# Substitutions in a minibinder against a bacterial four helix bundle protein

Target, a bacterial four helix bundle protein: MKDTPIKTKSYAFAIRIVRLFQWLCKERNEYILSKQILRCGTSIGANVEEASGAYSGKDFAAKIQIAFKEALETRYWLRLLHDTDYIQTSAFESLNNDCEELVRILSATTKTLREKACSVQETPDFDPDSLYASPTPNS

Starting minibinder, 91 residues: GEEELEKQIEDESLSVKERSDALIRLINVQMQKLVDEIKALRAQGKTGSAAFSRAERKLVAFLKLLNRVNKSEKTEEEHQAFKKEYRELKQ

Modelled complex:
Amino acid sequence: MKDTPIKTKSYAFAIRIVRLFQWLCKERNEYILSKQILRCGTSIGANVEEASGAYSGKDFAAKIQIAFKEALETRYWLRLLHDTDYIQTSAFESLNNDCEELVRILSATTKTLREKACSVQETPDFDPDSLYASPTPNS
Amino acid sequence: GEEELEKQIEDESLSVKERSDALIRLINVQMQKLVDEIKALRAQGKTGSAAFSRAERKLVAFLKLLNRVNKSEKTEEEHQAFKKEYRELKQ
């Protein structure tokens, strides 16, 4: 199975989220937001992996929409943890940059798939990984 | 549960460190309730509501209190002050 940038990036991000979860529990006695961010932060990659099993654009779009919502939730918890001084600015910027990259890819992909919603064709040679869009640059 | 932790923060047979640990766990209990409320309101499309804003502010306050408890020397005077703040926030 071919690795795509989104699969690689979302898996690397999940590892960082697991480490953040462990640190928050051990060093900050914070168990609630840490569990939330663990769930949503690792679910991005989990849903990207499920999307690799899609056999139609519609099925793929459903999985990507879930991953997108999980990335948005992760961004919210990261900001909250930073604004309450649980993570240092340098660590926040690093994690948030990774999360924002995932948000941009997933947002662009959902937009592209929404624009193609009316032309659905299911075929045995369907390759869901070909449906990913490149994100637009931040200005 | 929460009822037992509420007894522990008042229990003079426990060290101040043990009472502080119980308070930390109580703060986490209240944060869980607030996270559940925030997520429920978001699922209802009510992120612009006064209820959502109040829940967010309360969650921030408990997070900041937790941070101060974690960084404290956990003295008796500090525990009493944090406990008072906890009860005011819980209201």

The target site is mostly helical. Its hydrophobic and aromatic residues include I32, L33, Y76, W77, L80 and Y86, mixed with polar ones such as R28, E30, Q36, R79 and T84. The binder meets it with helices 2 and 3.

All structures here are computer models, and all binding effects are predicted from them rather than measured. Each trial modifies the parent sequence, the best design so far.

## L66A/N67E

Is L66A/N67E a weaker or stronger partner for the target? Stronger, the prediction says, and it becomes the parent sequence. On binder helix 3, A66 gives up packing against target E30, while E67 trades contacts with target T84 and Y86 for a salt bridge to R28. The charge pair may help, but neither substitution is tested alone.

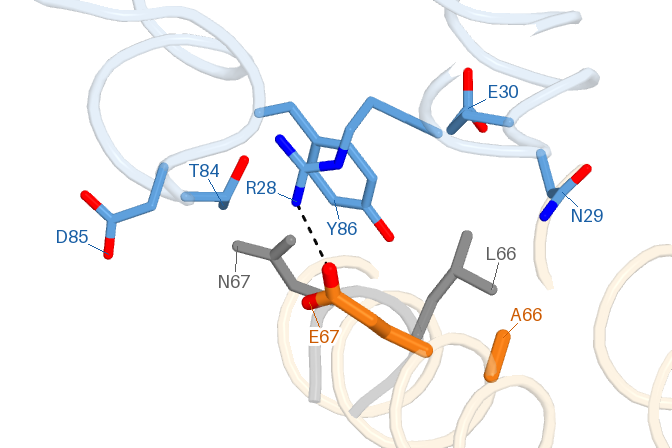
L66A/N67E near target R28, E30 and Y86, with old side chains gray, new ones orange and target residues blue. The close-ups each come from a single predicted structure, whose polar contacts are dashed; the text goes by what most predictions agree on, which may be fewer bonds.

## M31W

In which direction does M31W push predicted binding? Sharply downward. M31, on binder helix 2, rests against target I32, whereas the variant cannot be placed reliably. A rigid indole may not fit where flexible methionine does.

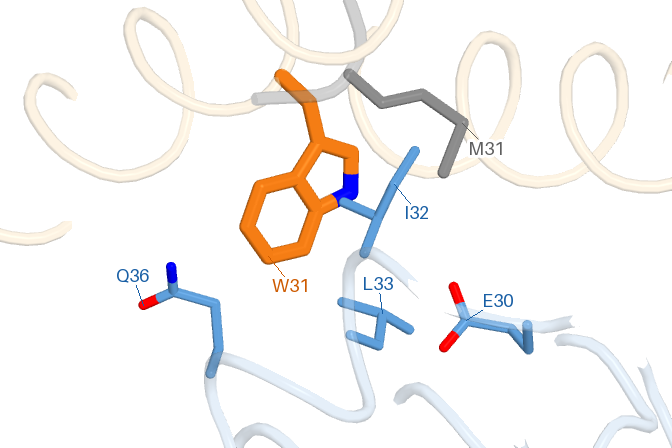
M31W beside target E30, I32, L33 and Q36.

## V35I/V60S

Is V35I/V60S something I'd regret ordering? Probably; predicted binding gets far worse. On binder helix 2, I35 keeps target Q36 and W77 and adds L33, but on helix 3, S60 nearly loses target T84. Despite new contacts elsewhere, crowding at 35 or polarity at 60 may be costly.

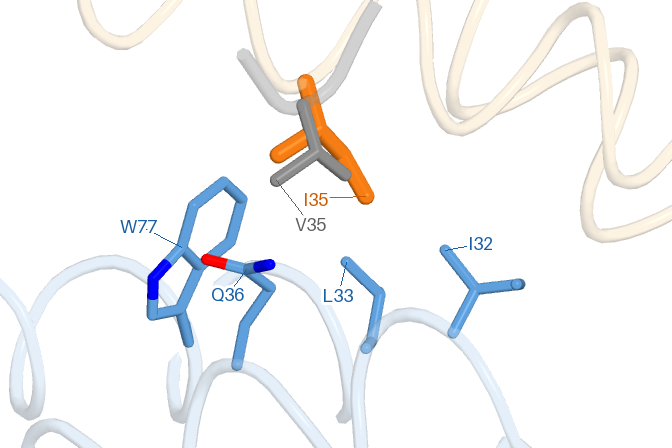
V35I among target I32, L33, Q36 and W77.

## M31I

Does M31I make a weaker or stronger partner? Weaker, as modelled. Both side chains lie against target I32, though binder L63 loses target E30. Methionine's unbranched shape may matter as well as its hydrophobicity.

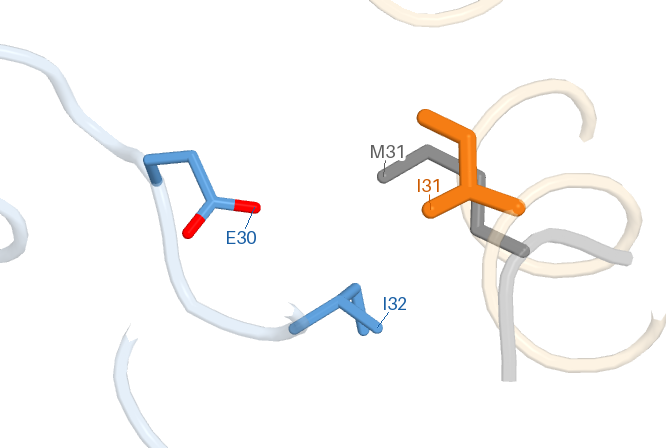
M31I beside target E30 and I32.

## Q32I/L59M

Which way does Q32I/L59M move computed binding? Downward. On binder helix 2, isoleucine packs against target I32, which glutamine only grazes. On helix 3, M59 stays as loosely engaged as leucine. These contacts do not explain the decline.

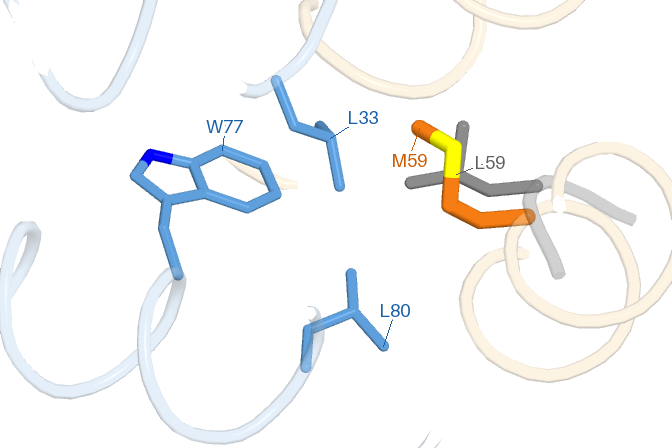
L59M near target L33, W77 and L80.

## Q32E

Would I regret ordering Q32E? Probably; binding is expected to worsen. Binder E32 makes closer contact with target I32 than glutamine does, perhaps placing a charge unfavorably against a nonpolar surface.

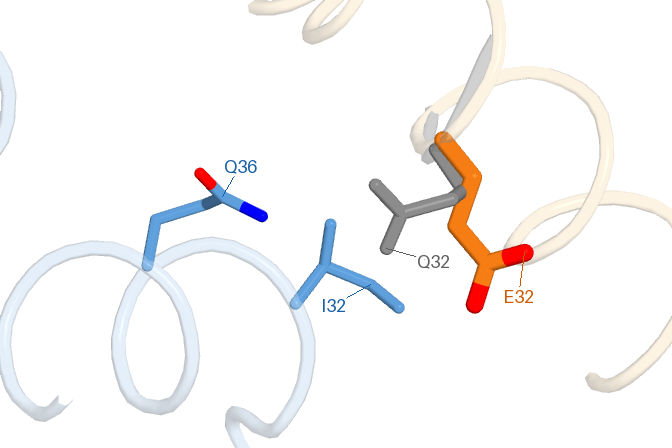
Q32E beside target I32 and Q36.

## R42A

Is R42A a weaker or stronger partner? Apparently neither, by prediction, so the parent sequence stays. Positions 42 and 38 on binder helix 2 release target Y76, while binder L59 and L63 gain target L80 and T84, respectively. The changes may offset each other.

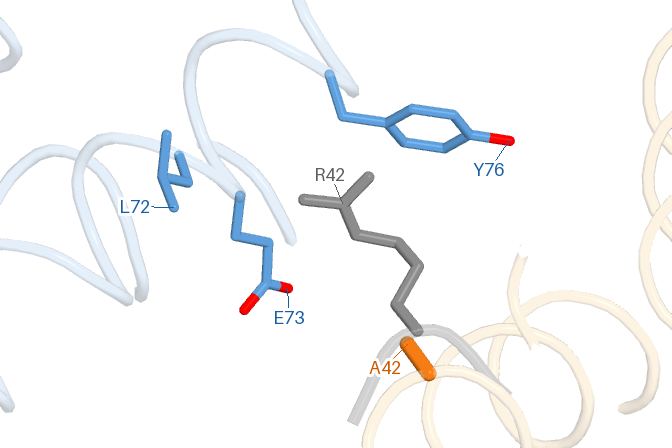
R42A near target L72, E73 and Y76.

## R42M/E56W

In which direction does R42M/E56W push modelled binding? Downward. Binder M42 retains arginine's packing against target Y76. On helix 3, W56 replaces a hydrogen bond to that tyrosine with packing against it and target L80, possibly a poor exchange.

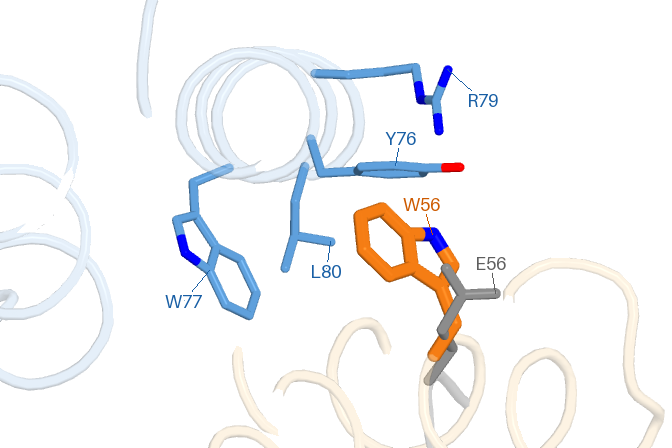
E56W among target Y76, W77, R79 and L80.

## I38E

Is I38E an order I'd regret? Not really; predicted binding is about unchanged, and the substitution is not kept. Binder E38 adds a hydrogen bond to the existing contact with target Y76, and binder R42 gains a salt bridge to target E73. Losses elsewhere, including binder K39's hydrogen bond to target Q36, may cancel the benefit.

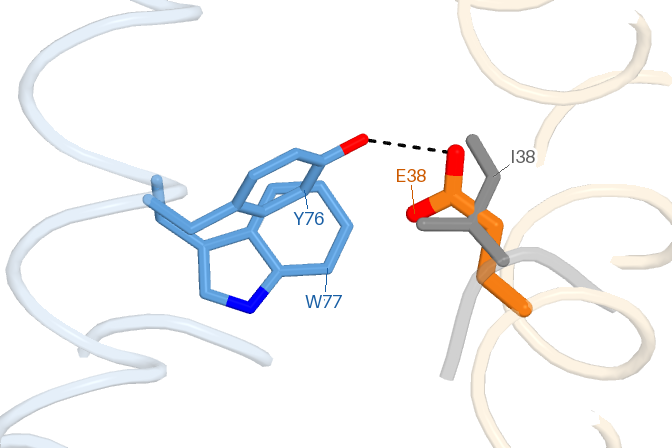
I38E beside target Y76 and W77.

## V60A/E67N

Is V60A/E67N a weaker or stronger partner? Stronger, it appears from the models, and it becomes the parent sequence. Binder A60 eases off target T84, and the restored N67 swaps the salt bridge with target R28 for packing and a backbone hydrogen bond with Y86. Binder L59 and L63 both gain target L80, so a smaller residue at 60 may let helix 3 settle, though its effect is not isolated.

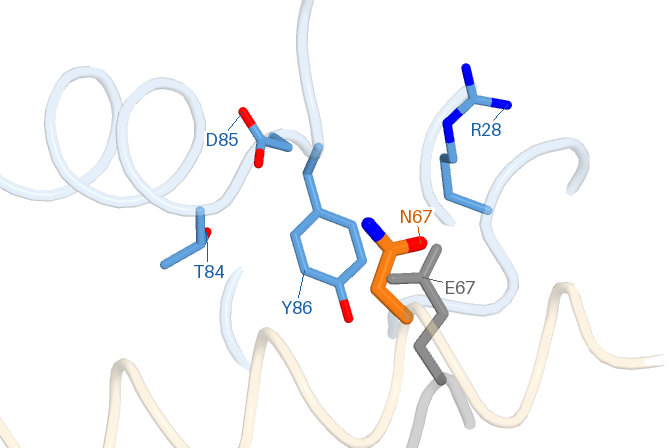
E67N near target R28, T84, D85 and Y86.

## R42K/L59Y

Where does R42K/L59Y send predicted binding? Steeply downward. In the parent sequence, R42 brushes target Y76 and L59 sits against target L80, but the variant finds no dependable arrangement. Tyrosine may be too large at 59, although K42 could contribute.

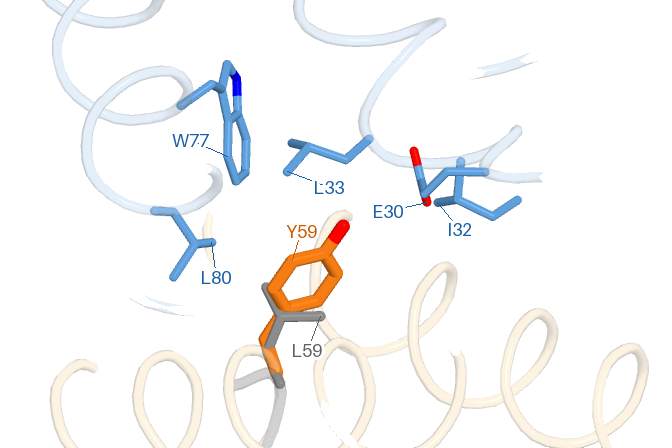
L59Y among target L33, W77 and L80.

## Q32L/L59K

Would ordering Q32L/L59K bring regret? Probably; computed binding is much worse. The modelled complex is too uncertain to assign new contacts. Binder Q32 has little contact to lose, while K59 would put a charge where leucine meets target L80, a plausible but unproven cause.

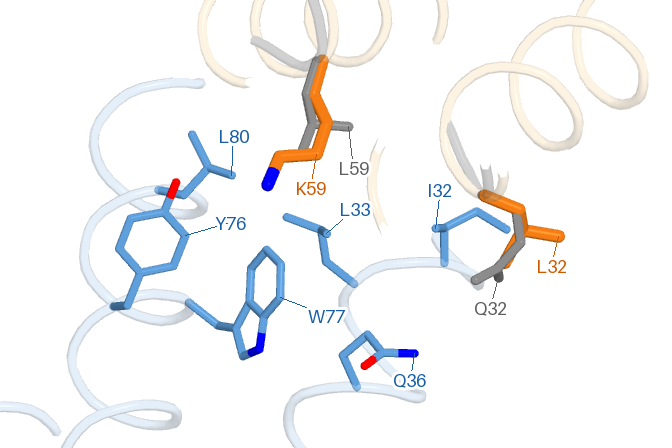
Q32L/L59K laid onto the parent sequence's pose, near target I32, L33, W77 and L80.

## E56N/N70Y

Does E56N/N70Y make a weaker or stronger partner? Far weaker, by prediction. Binder N56 keeps the hydrogen bond to target Y76, and Y70 on helix 3 turns glancing contact with target R28 and N29 into packing. The contacts leave this drop unexplained.

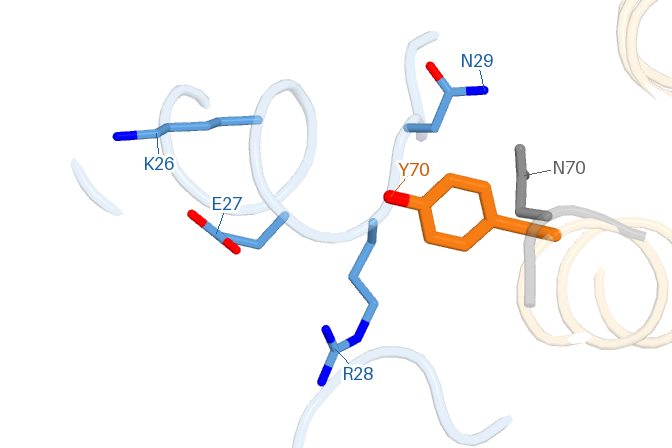
N70Y beside target K26, E27, R28 and N29.

## M31W/R42F

In which direction does M31W/R42F push expected binding? Far downward. Binder W31 adds target E30 to its I32 contact, and F42 spreads across target L72, E73 and Y76, but binder N67 loses its hydrogen bond to target Y86. Given its result alone, M31W is the likelier cause.

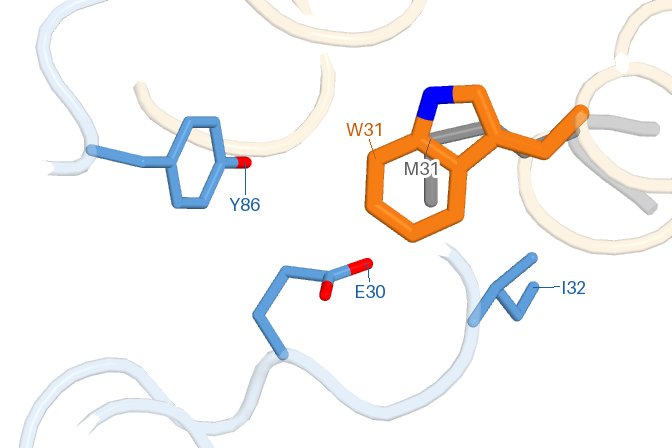
M31W near target E30, I32 and Y86.

## R42M

Is R42M something I'd regret ordering? No, it improves predicted binding and joins the parent sequence. Binder M42 packs against target Y76, which arginine only skims here, and binder F52 and E56 close in on the same ring. A flexible nonpolar chain seems to suit this spot. That casts suspicion on W56 in R42M/E56W, although the parent sequence differs.

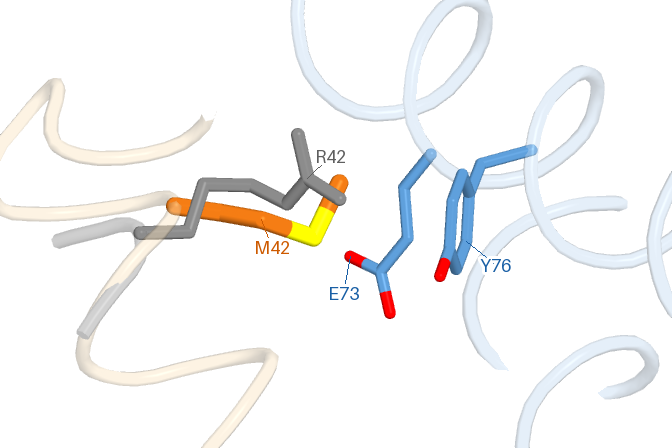
R42M beside target E73 and Y76.

## K39L/E56M

Is K39L/E56M a weaker or stronger partner? Weaker, the models suggest. On binder helix 2, L39 loses lysine's hydrogen bond to target Q36 and its packing against W77. Binder M56 forfeits the hydrogen bond to target Y76 and the salt bridge to R79. These losses seem to outweigh removing a positive charge near target R39.

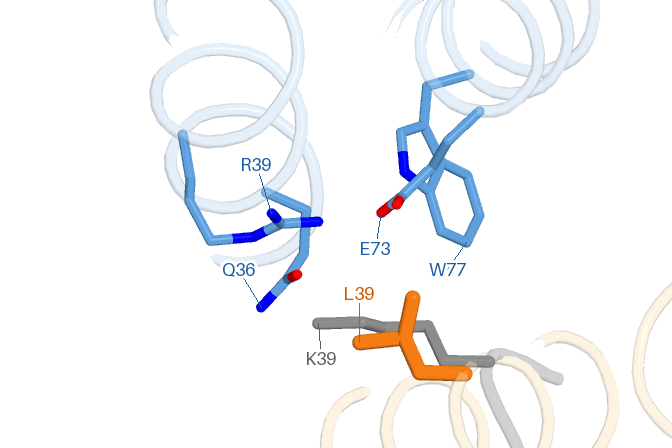
K39L among target Q36, R39, E73 and W77.

## Q32W/L59V

Which way does Q32W/L59V push predicted binding? Downward. Binder W32 gains packing against target I32, but the shorter V59 loses target L33 and scarcely reaches L80. The lost reach may be responsible, though either substitution could hurt.

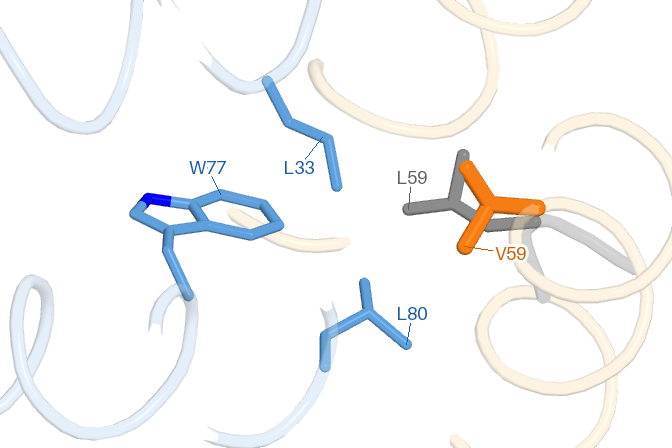
L59V near target L33, W77 and L80.

## What the target wants from a binder

The best design carries R42M/V60A/L66A and is predicted to bind far better than the starting minibinder: GEEELEKQIEDESLSVKERSDALIRLINVQMQKLVDEIKALMAQGKTGSAAFSRAERKLAAFLKLANRVNKSEKTEEEHQAFKKEYRELKQ

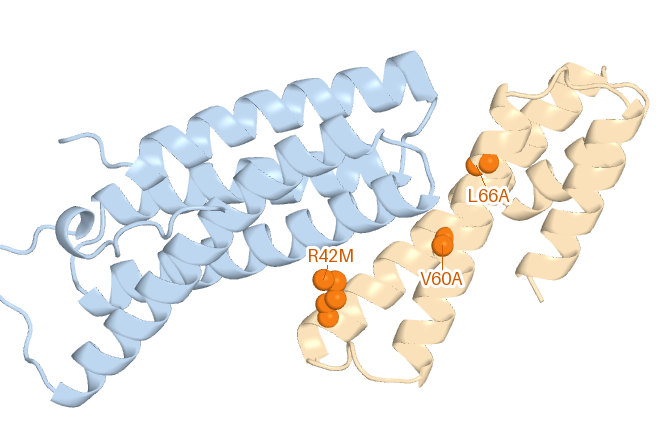
The final complex, with the target pale blue, the binder pale orange and side chains that differ from the start as orange spheres.

The predictions favor a center of moderately sized nonpolar side chains: binder M31 against target I32, V35 against target W77, and L59 and L63 against target L33 and L80. Around target Y76 they favor binder M42, accompanied by F52. Alanine suits binder positions 60 and 66, though each is tested only alongside another substitution.

The favored design also keeps polar partners: binder K39 for target Q36, E56 for target Y76 and R79, and N67 for target Y86.

The predictions discourage tryptophan or isoleucine at binder position 31 and glutamate at 32. Paired substitutions argue, less directly, against replacing binder E56 or L59. Every variant that adds an aromatic side chain fares worse, even when it gains contacts, so fit appears to matter more than bulk on this surface.